# Mutating a nanobody against Burkholderia tRNA_anti-like

The target was tRNA_anti-like from Burkholderia, possibly a single domain of it: MSEPALSVTASQLFAAYEKNEVAADQQYKGKSLLVSGTVQSIDKDAFDNIVIQLRTSNEFMPVHAYLASGNEAVAASLDKGQKVKWVCEGEGRLIGSPMLRECVPNA

The starting nanobody, numbered sequentially along the chain, was: QLQLVESGGGLVQAGGSMRLSCAASRNIDNFALGWHRQAPGKQRELVAKILFDTIEYADSVKGRFTISRDNTKNTVYLQMNSLKVEDTAVYYCAAYDLILLENYWGQGTQVTVSS

Structure prediction before any mutation:
Amino acid sequence: MSEPALSVTASQLFAAYEKNEVAADQQYKGKSLLVSGTVQSIDKDAFDNIVIQLRTSNEFMPVHAYLASGNEAVAASLDKGQKVKWVCEGEGRLIGSPMLRECVPNA
Amino acid sequence: QLQLVESGGGLVQAGGSMRLSCAASRNIDNFALGWHRQAPGKQRELVAKILFDTIEYADSVKGRFTISRDNTKNTVYLQMNSLKVEDTAVYYCAAYDLILLENYWGQGTQVTVSS
């Protein structure tokens, strides 16, 4: 793949969506993003989907990063407060929180 | 608060087909959705799930079962084809609120596959 991932922090992503959701979607939604952030929570749903909340300037509106399938061991090794850098696909904003999907570690 | 009610279960012969429906009490746009089943004396197991636009199936049902959703009717479906006796179970609809991080379960519908 010759296209590089667009670098962004969780805080920058949140701020972009707060400023102009239409512009943020054009910049980030459906795009490959190299996302840096600090882990706020680690959760698993009834379907074994793993969601990591990444801190923003608003603790009630973290970024929700859904890990790609097969990354349960990565999730099990994470701690709250840990800094991470992952390649994700932008999935827009839902109720104030930016959404990311198919997140994998950037080695 | 989300209520999920399954319907469409019953008795079917092996090799037959059946469609389960799961009616949600409100809009399901912000939810991950799926189906589990529990055979007598066994642990509940995942059958199929939808997260965003991604659909995944348990290996035991791939090619035979199809999950779908109709957001205008707040309904999730499970089309089950080429049914086997080992598919006999109580089938549960489930939903996960993608923001509140909360699970919701239906009460289940019995599917019995006879040889």
């Amino acid at each position: 793949m010759s296209e590089p991932a667009l670098s962004v922090t969780a805080s920058q992503l949140f701020a972009a969506y707060e400023k102009n959701e239409v512009a943020a979607d054009q910049q980030y939604k459906g795009k490959s993003l190299l996302v840096s952030g600090t882990v706020q929570s680690i959760d698993k749903d009834a379907f074994d989907n793993i969601v990591i909340q990444l801190r923003t300037s608003n603790e009630f509106m973290p970024v929700h990063a859904y890990l790609a399938s097969g990354n349960e061991a990565v999730a099990a090794s994470l701690d709250k407060g840990q800094k991470v850098k992952w390649v994700c696909e932008g999935e827009g904003r839902l109720i104030g929180s930016p959404m990311l999907r198919e997140c994998v570690p950037n080695a | 608060q989300l209520q999920l009610v399954e319907s469409g279960g019953g008795l079917v012969q092996a090799g037959g087909s059946m469609r389960l429906s799961c009616a949600a009490s409100r809009n399901i746009d912000n939810f991950a959705l799926g189906w589990h089943r529990q055979a007598p004396g066994k642990q509940r197991e995942l059958v199929a799930k939808i997260l965003f636009d991604t659909i995944e199936y348990a290996d035991s049902v791939k090619g035979r079962f199809t999950i779908s959703r109709d957001n205008t009717k707040n309904t999730v479906y499970l089309q089950m084809n080429s049914l086997k006796v080992e598919d006999t179970a109580v089938y549960y609809c489930a939903a996960y609120d993608l923001i509140l991080l909360e699970n919701y379960w239906g009460q289940g519908t019995q599917v019995t596959v006879s040889s």

All structures and binding verdicts here came from computed predictions of the interface, and none was tested by experiment.

## A pass through the three CDRs

Step 1 scored the D29→S variant, and the predicted verdict was inconsequential. Neither aspartate nor serine made a lasting contact with the target from this CDR1 position, so removing the negative charge presumably disturbed little. The starting nanobody remained the current lead.

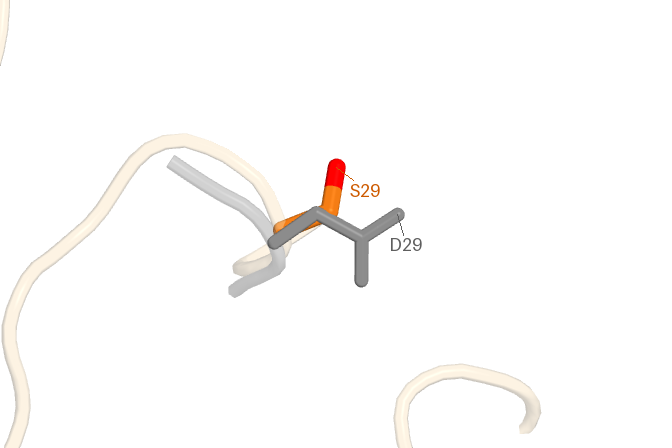
The binder's D29→S, with the old side chain gray and the new one orange; target residues, blue in close-ups, are too distant to appear here. The close-ups each come from a single predicted structure, whose polar contacts are dashed; the text follows the consensus of the predictions, so the two can differ.

Step 2 was Y96→F, and with this mutation affinity was expected to increase. The CDR3 tyrosine had rested against target D45 and F47. Phenylalanine kept both and also reached target Y66. Dropping the hydroxyl shortened the side chain, which may have let it settle more comfortably among these residues. The variant became the current lead.

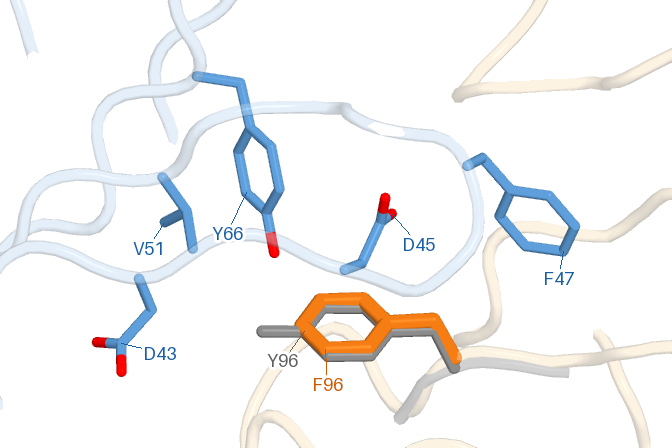
Y96→F among target D43, D45, F47, V51 and Y66.

When the binder took on L51→W in step 3, the modelled result was a large loss of binding. In CDR2, leucine had lain against target N49 and Y66, whereas tryptophan touched target Y66 and R101. Binder F52 lost its own contact with R101, and hydrogen bonds disappeared from binder K49 to the target F47 backbone and from the binder L98 backbone to target Y66. The bulky indole probably crowded its neighbors, and it was discarded.

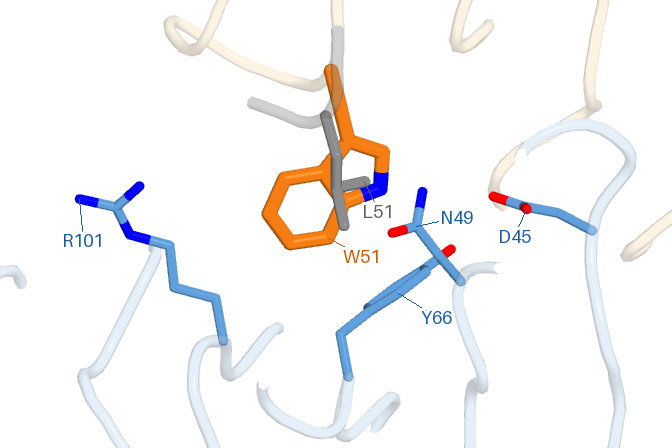
L51→W beside target D45, N49, Y66 and R101.

## Binder L101 and the surroundings of target F47

In step 4, L101→I seemed unfavorable to predicted binding when placed in the current lead. This CDR3 leucine had spanned target D43, V51, Q53 and H64, while isoleucine reached only D43 and V51. The two side chains are equal in size and similarly hydrophobic, but isoleucine branches closer to the backbone, so shape was the likely cause. Leucine stayed.

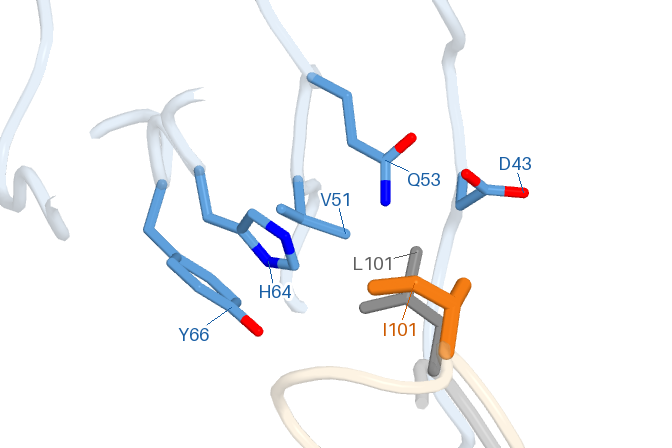
L101→I facing target D43, V51, Q53, H64 and Y66.

The K49→V variant of step 5 was predicted to bind far less strongly. The CDR2 lysine had leaned on target F47 while hydrogen bonding to that residue's backbone and to target N49. Valine is short and has no side-chain donor, so it could hardly do the same. The complex could not be modelled reliably, which left the new contacts unknown, and the mutation was dropped.

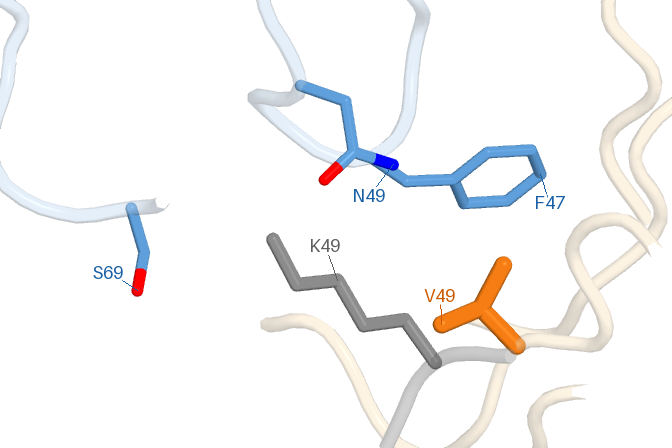
K49→V with target F47, N49 and S69.

Step 6 assessed L33→V, and the computed verdict was no real change. Both side chains only grazed target F47 from CDR1. Binder I99 picked up a contact with target H64, but that brought no evident benefit, and the current lead kept L33.

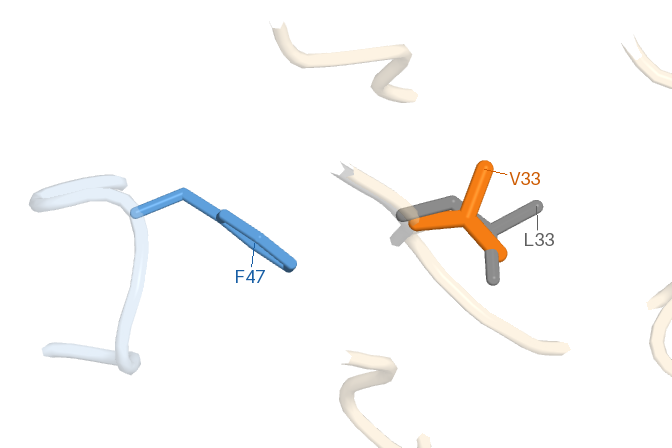
L33→V near target F47.

With L101→N in step 7, affinity was expected to fall sharply. Asparagine only brushed target D43, Q53 and H64 and no longer met V51, and the hydrogen bond from the binder L98 backbone to target Y66 was lost too. A polar amide apparently could not replace leucine's nonpolar surface, even though much of this patch is polar. The mutation was not kept.

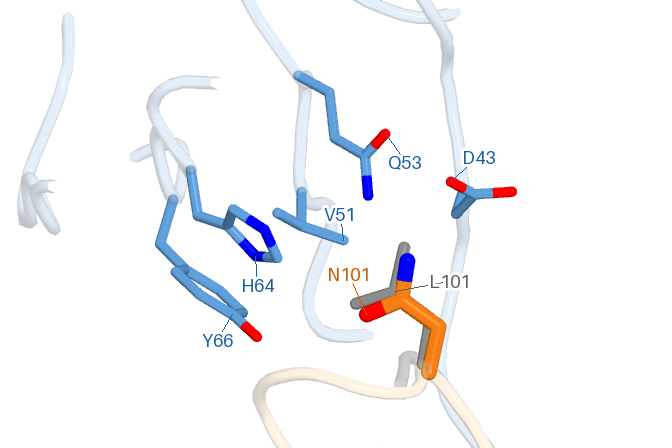
L101→N facing target D43, V51, Q53, H64 and Y66.

Giving the binder A94→R in step 8 resulted in a large loss of predicted binding. At the base of CDR3, arginine still touched target F47, as alanine had. However, binder W105 came away from target A46, and binder L101 from target Q53. A long, charged side chain probably could not fit here without disturbing the surrounding packing, so alanine was retained.

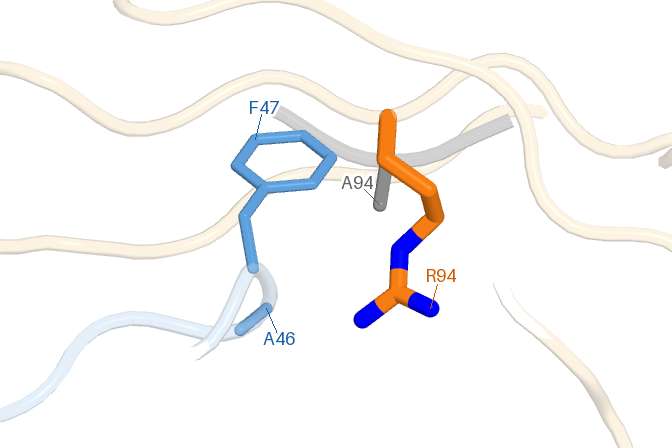
A94→R next to target A46 and F47.

## The CDR2 side

In step 9, T54→S appeared inconsequential for modelled binding. Threonine and serine each hydrogen bonded to target R101, which suggested that the shared hydroxyl did the work and the methyl group added little. The current lead was unchanged.

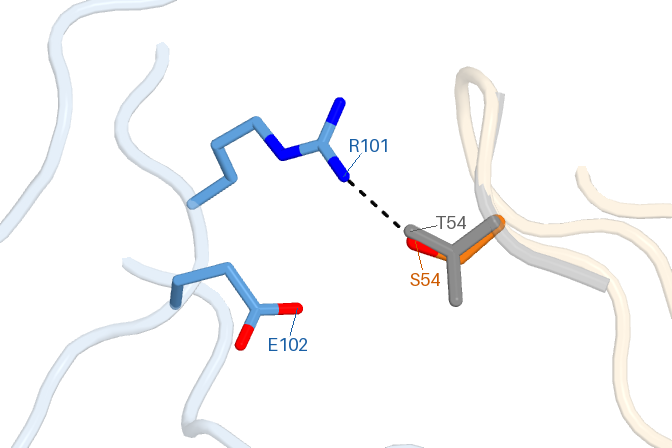
T54→S with target R101 and E102.

The K49→Q variant of step 10 was computed to bind much less strongly. Glutamine preserved the contact with target F47 and the hydrogen bond to target N49, but missed the bond to the F47 backbone. Binder L51 also lost target N49, and binder L98 lost its backbone bond to target Y66. Together with the valine result, this pointed to a need for lysine's reach and terminal ammonium group. K49 stayed.

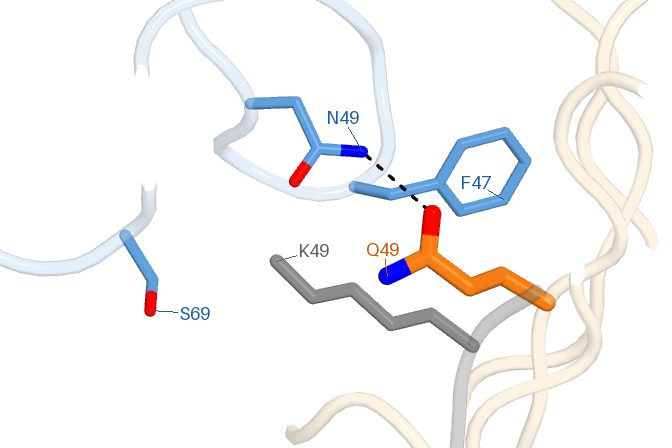
K49→Q with target F47, N49 and S69.

Step 11 scored F52→G, and the predicted verdict was detrimental. The ring had covered target Y66, E91, M99 and R101, while glycine held no stable contact and the nanobody shifted on the target. In the new position, binder K49 formed a salt bridge with target D45, and binder L46 and L51 met target F47 and M99, respectively. In exchange, binder N30 left target L94, L51 left target N49, and K49 lost its bond to the F47 backbone. The gains apparently did not cover the losses, and phenylalanine was kept.

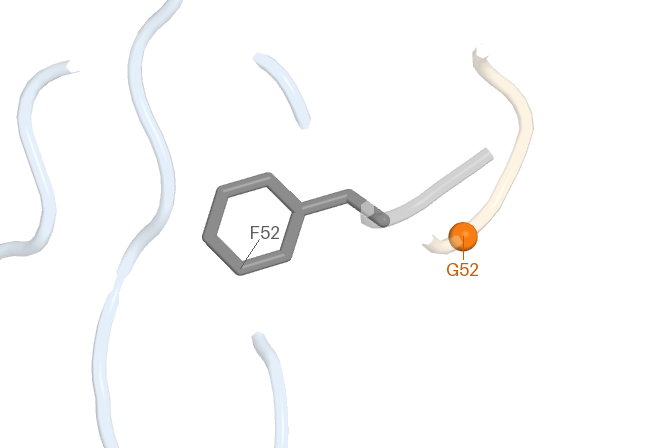
F52→G, with the old binder laid onto the new pose and no target residue near enough to draw.

## Along CDR3

With D97→H in step 12, affinity for the target was predicted to rise. Aspartate had made no consistent contact, and histidine only skimmed target I95. The larger changes were nearby: the backbone hydrogen bond to target H64 passed from binder L98 to binder I99, which also settled against H64, while binder L101 lost target Q53. The benefit may therefore have come from a rearranged loop more than from the histidine's own contact. This variant, carrying Y96→F + D97→H, became the current lead.

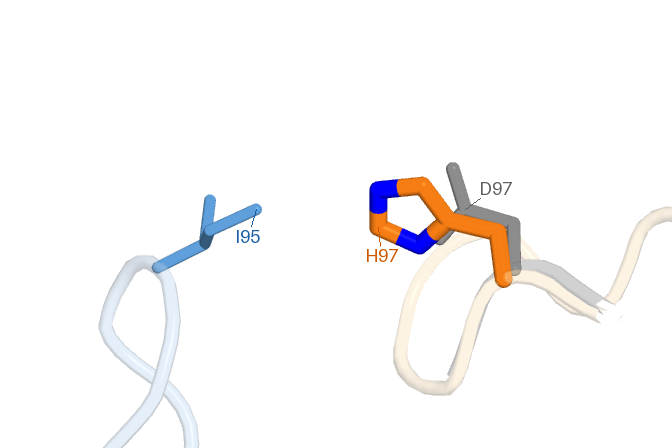
D97→H near target I95.

When this new lead took on L101→I in step 13, the result was again a loss of predicted binding. Leucine now touched target D43 and V51, and isoleucine kept both and added H64. The contacts alone did not explain the loss, although it fitted the idea that branching near the backbone suited this site poorly. The mutation was set aside.

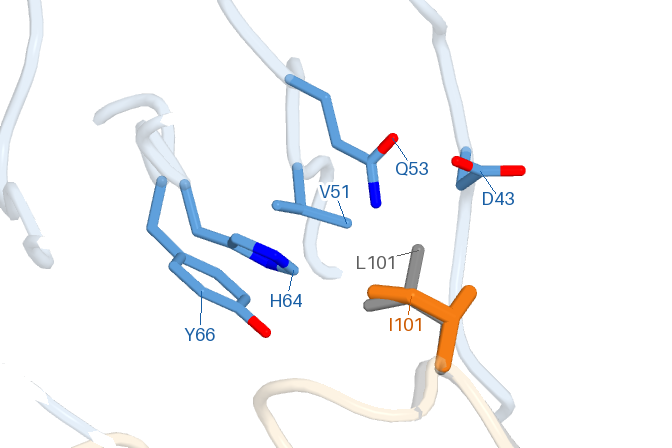
L101→I in the H97 background, with target D43, V51, Q53, H64 and Y66.

In step 14, L101→V seemed unfavorable to computed binding. Valine, branched like isoleucine but a carbon smaller, held on to target D43 and lost the hydrophobic contact with target V51. It probably lacked both the shape and the reach of leucine, which remained in place.

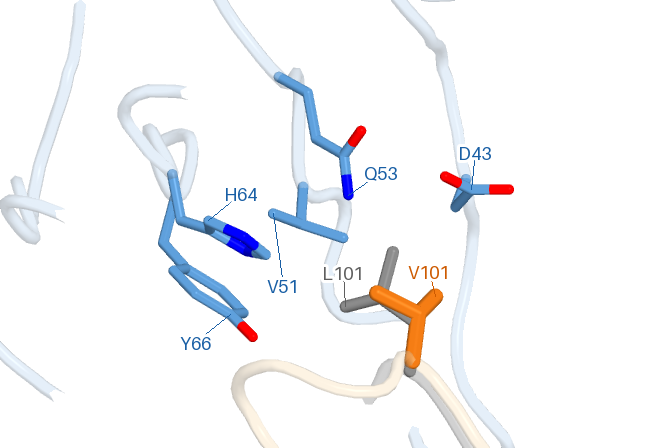
L101→V facing target D43, V51, Q53, H64 and Y66.

## Around target Y66 and F47

The L51→F variant of step 15 was expected to bind far less strongly. Phenylalanine met target N49 and Y66 just as leucine had, so the contacts offered no explanation. Given the tryptophan result, a rigid aromatic ring may simply have fitted this spot badly. It was not carried forward.

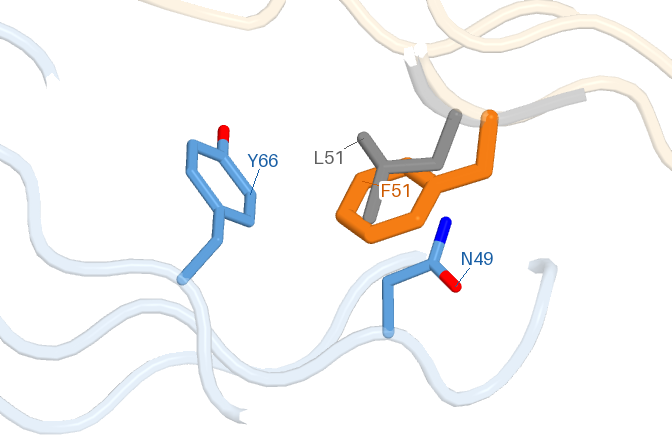
L51→F against target N49 and Y66.

Step 16 tested L51→T, and the modelled verdict was strongly detrimental. Threonine stayed against target N49 and even hydrogen bonded to it, but lost target Y66. The new polar bond was apparently a poor trade for leucine's nonpolar contact with that ring. Leucine was retained, having outperformed both larger and smaller replacements.

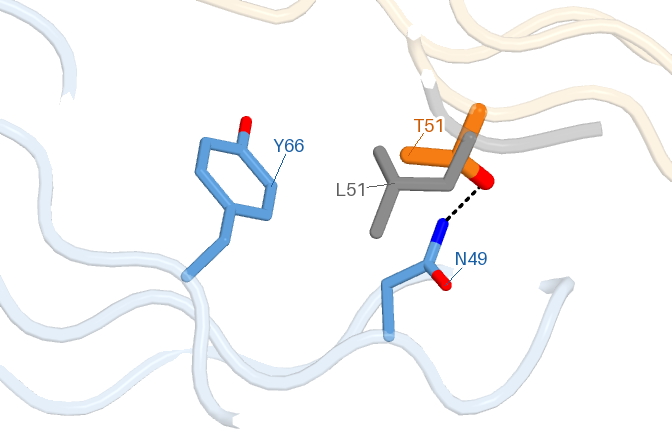
L51→T against target N49 and Y66.

With G34→K in step 17, affinity was predicted to drop steeply. This CDR1 glycine had sat in glancing contact with target F47, and the lysine variant gave no trustworthy placement on the target. One plausible reading was that having no side chain here left room for the F47 ring, and that lysine filled the space. Glycine stayed.

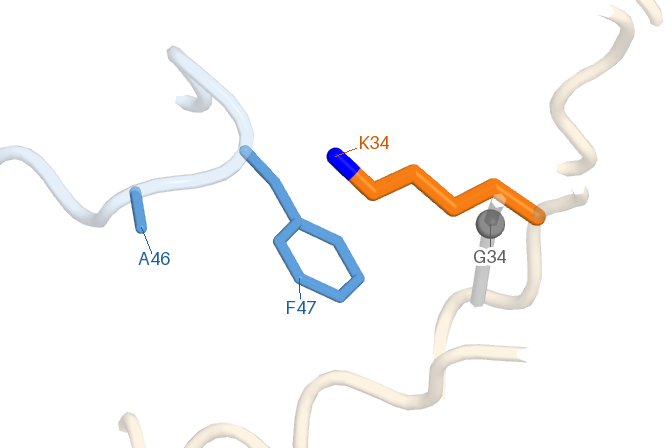
G34→K next to target A46 and F47.

Giving the binder F52→Y in step 18 led to a large loss of computed binding. Tyrosine kept target E91 and R101 but lost phenylalanine's contacts with target Y66 and M99. The added hydroxyl may have drawn the ring toward the charged pair and off the more hydrophobic part of the patch. The current lead kept F52.

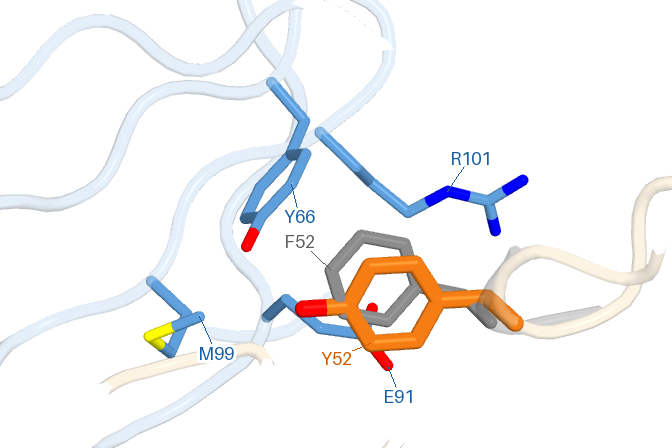
F52→Y among target Y66, E91, M99 and R101.

In step 19, F96→S appeared favorable to predicted binding. Serine stayed against target D45, gave up the ring's contacts with target F47 and Y66, and hydrogen bonded to the backbone of target A46. Elsewhere, binder L98 gained target M99, while binder I99 lost target I95 and binder L101 lost target V51. Both reductions in size at position 96 had helped, suggesting that a ring was unnecessary and that a short donor suited the target's loop better. The variant became the current lead.

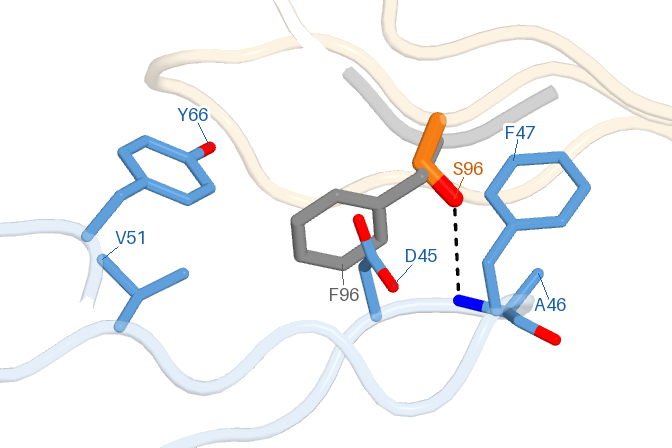
F96→S among target D45, A46, F47, V51 and Y66.

## The whole interface

The best design overall differed from the start by Y96→S + D97→H. It was predicted to bind far better than the starting nanobody, and its interface was modelled with confidence.

Its sequence was: QLQLVESGGGLVQAGGSMRLSCAASRNIDNFALGWHRQAPGKQRELVAKILFDTIEYADSVKGRFTISRDNTKNTVYLQMNSLKVEDTAVYYCAASHLILLENYWGQGTQVTVSS

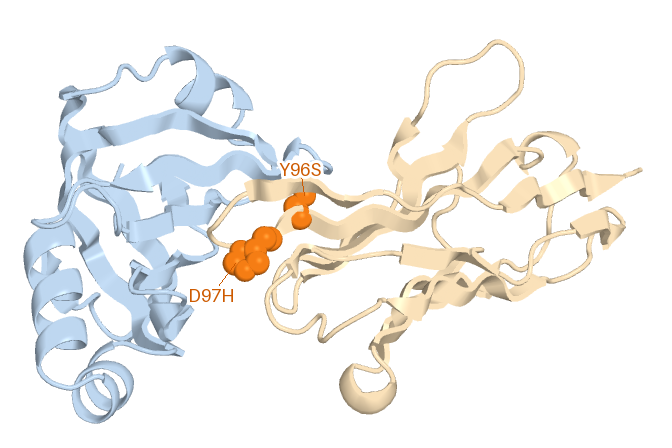
The final complex, with the target pale blue, the binder pale orange and the side chains that differ from the start as orange spheres.

## What this target wants from a binder

The predictions favored a binder that cradled the target loop at A46 and F47 and hydrogen bonded to its backbone. Binder A32, H36, K49 and A94 surrounded F47, while H36, S96 and N103 bonded to the A46 backbone and W105 lay against A46. Of the residues tried, the preferred ones were lysine at binder position 49, serine at 96, and small glycine and alanine at 34 and 94, where long, charged replacements were very costly.

Across the target's strands, the predictions favored hydrophobic side chains of a particular shape: leucine at binder position 51 against target N49 and Y66, phenylalanine at 52 over target Y66, E91, M99 and R101, and leucine at 101 beside target D43. Histidine was preferred at binder 97, perhaps for how it arranged L98 and I99 against target Y66 and H64. Binder positions 29, 33 and 54 each tolerated the one modest mutation tried.

The predictions argued against aromatics or threonine at binder 51, glycine or tyrosine at 52, valine or glutamine at 49, and isoleucine, valine or asparagine at 101. At these sites, even a mutation that looked conservative reduced predicted binding.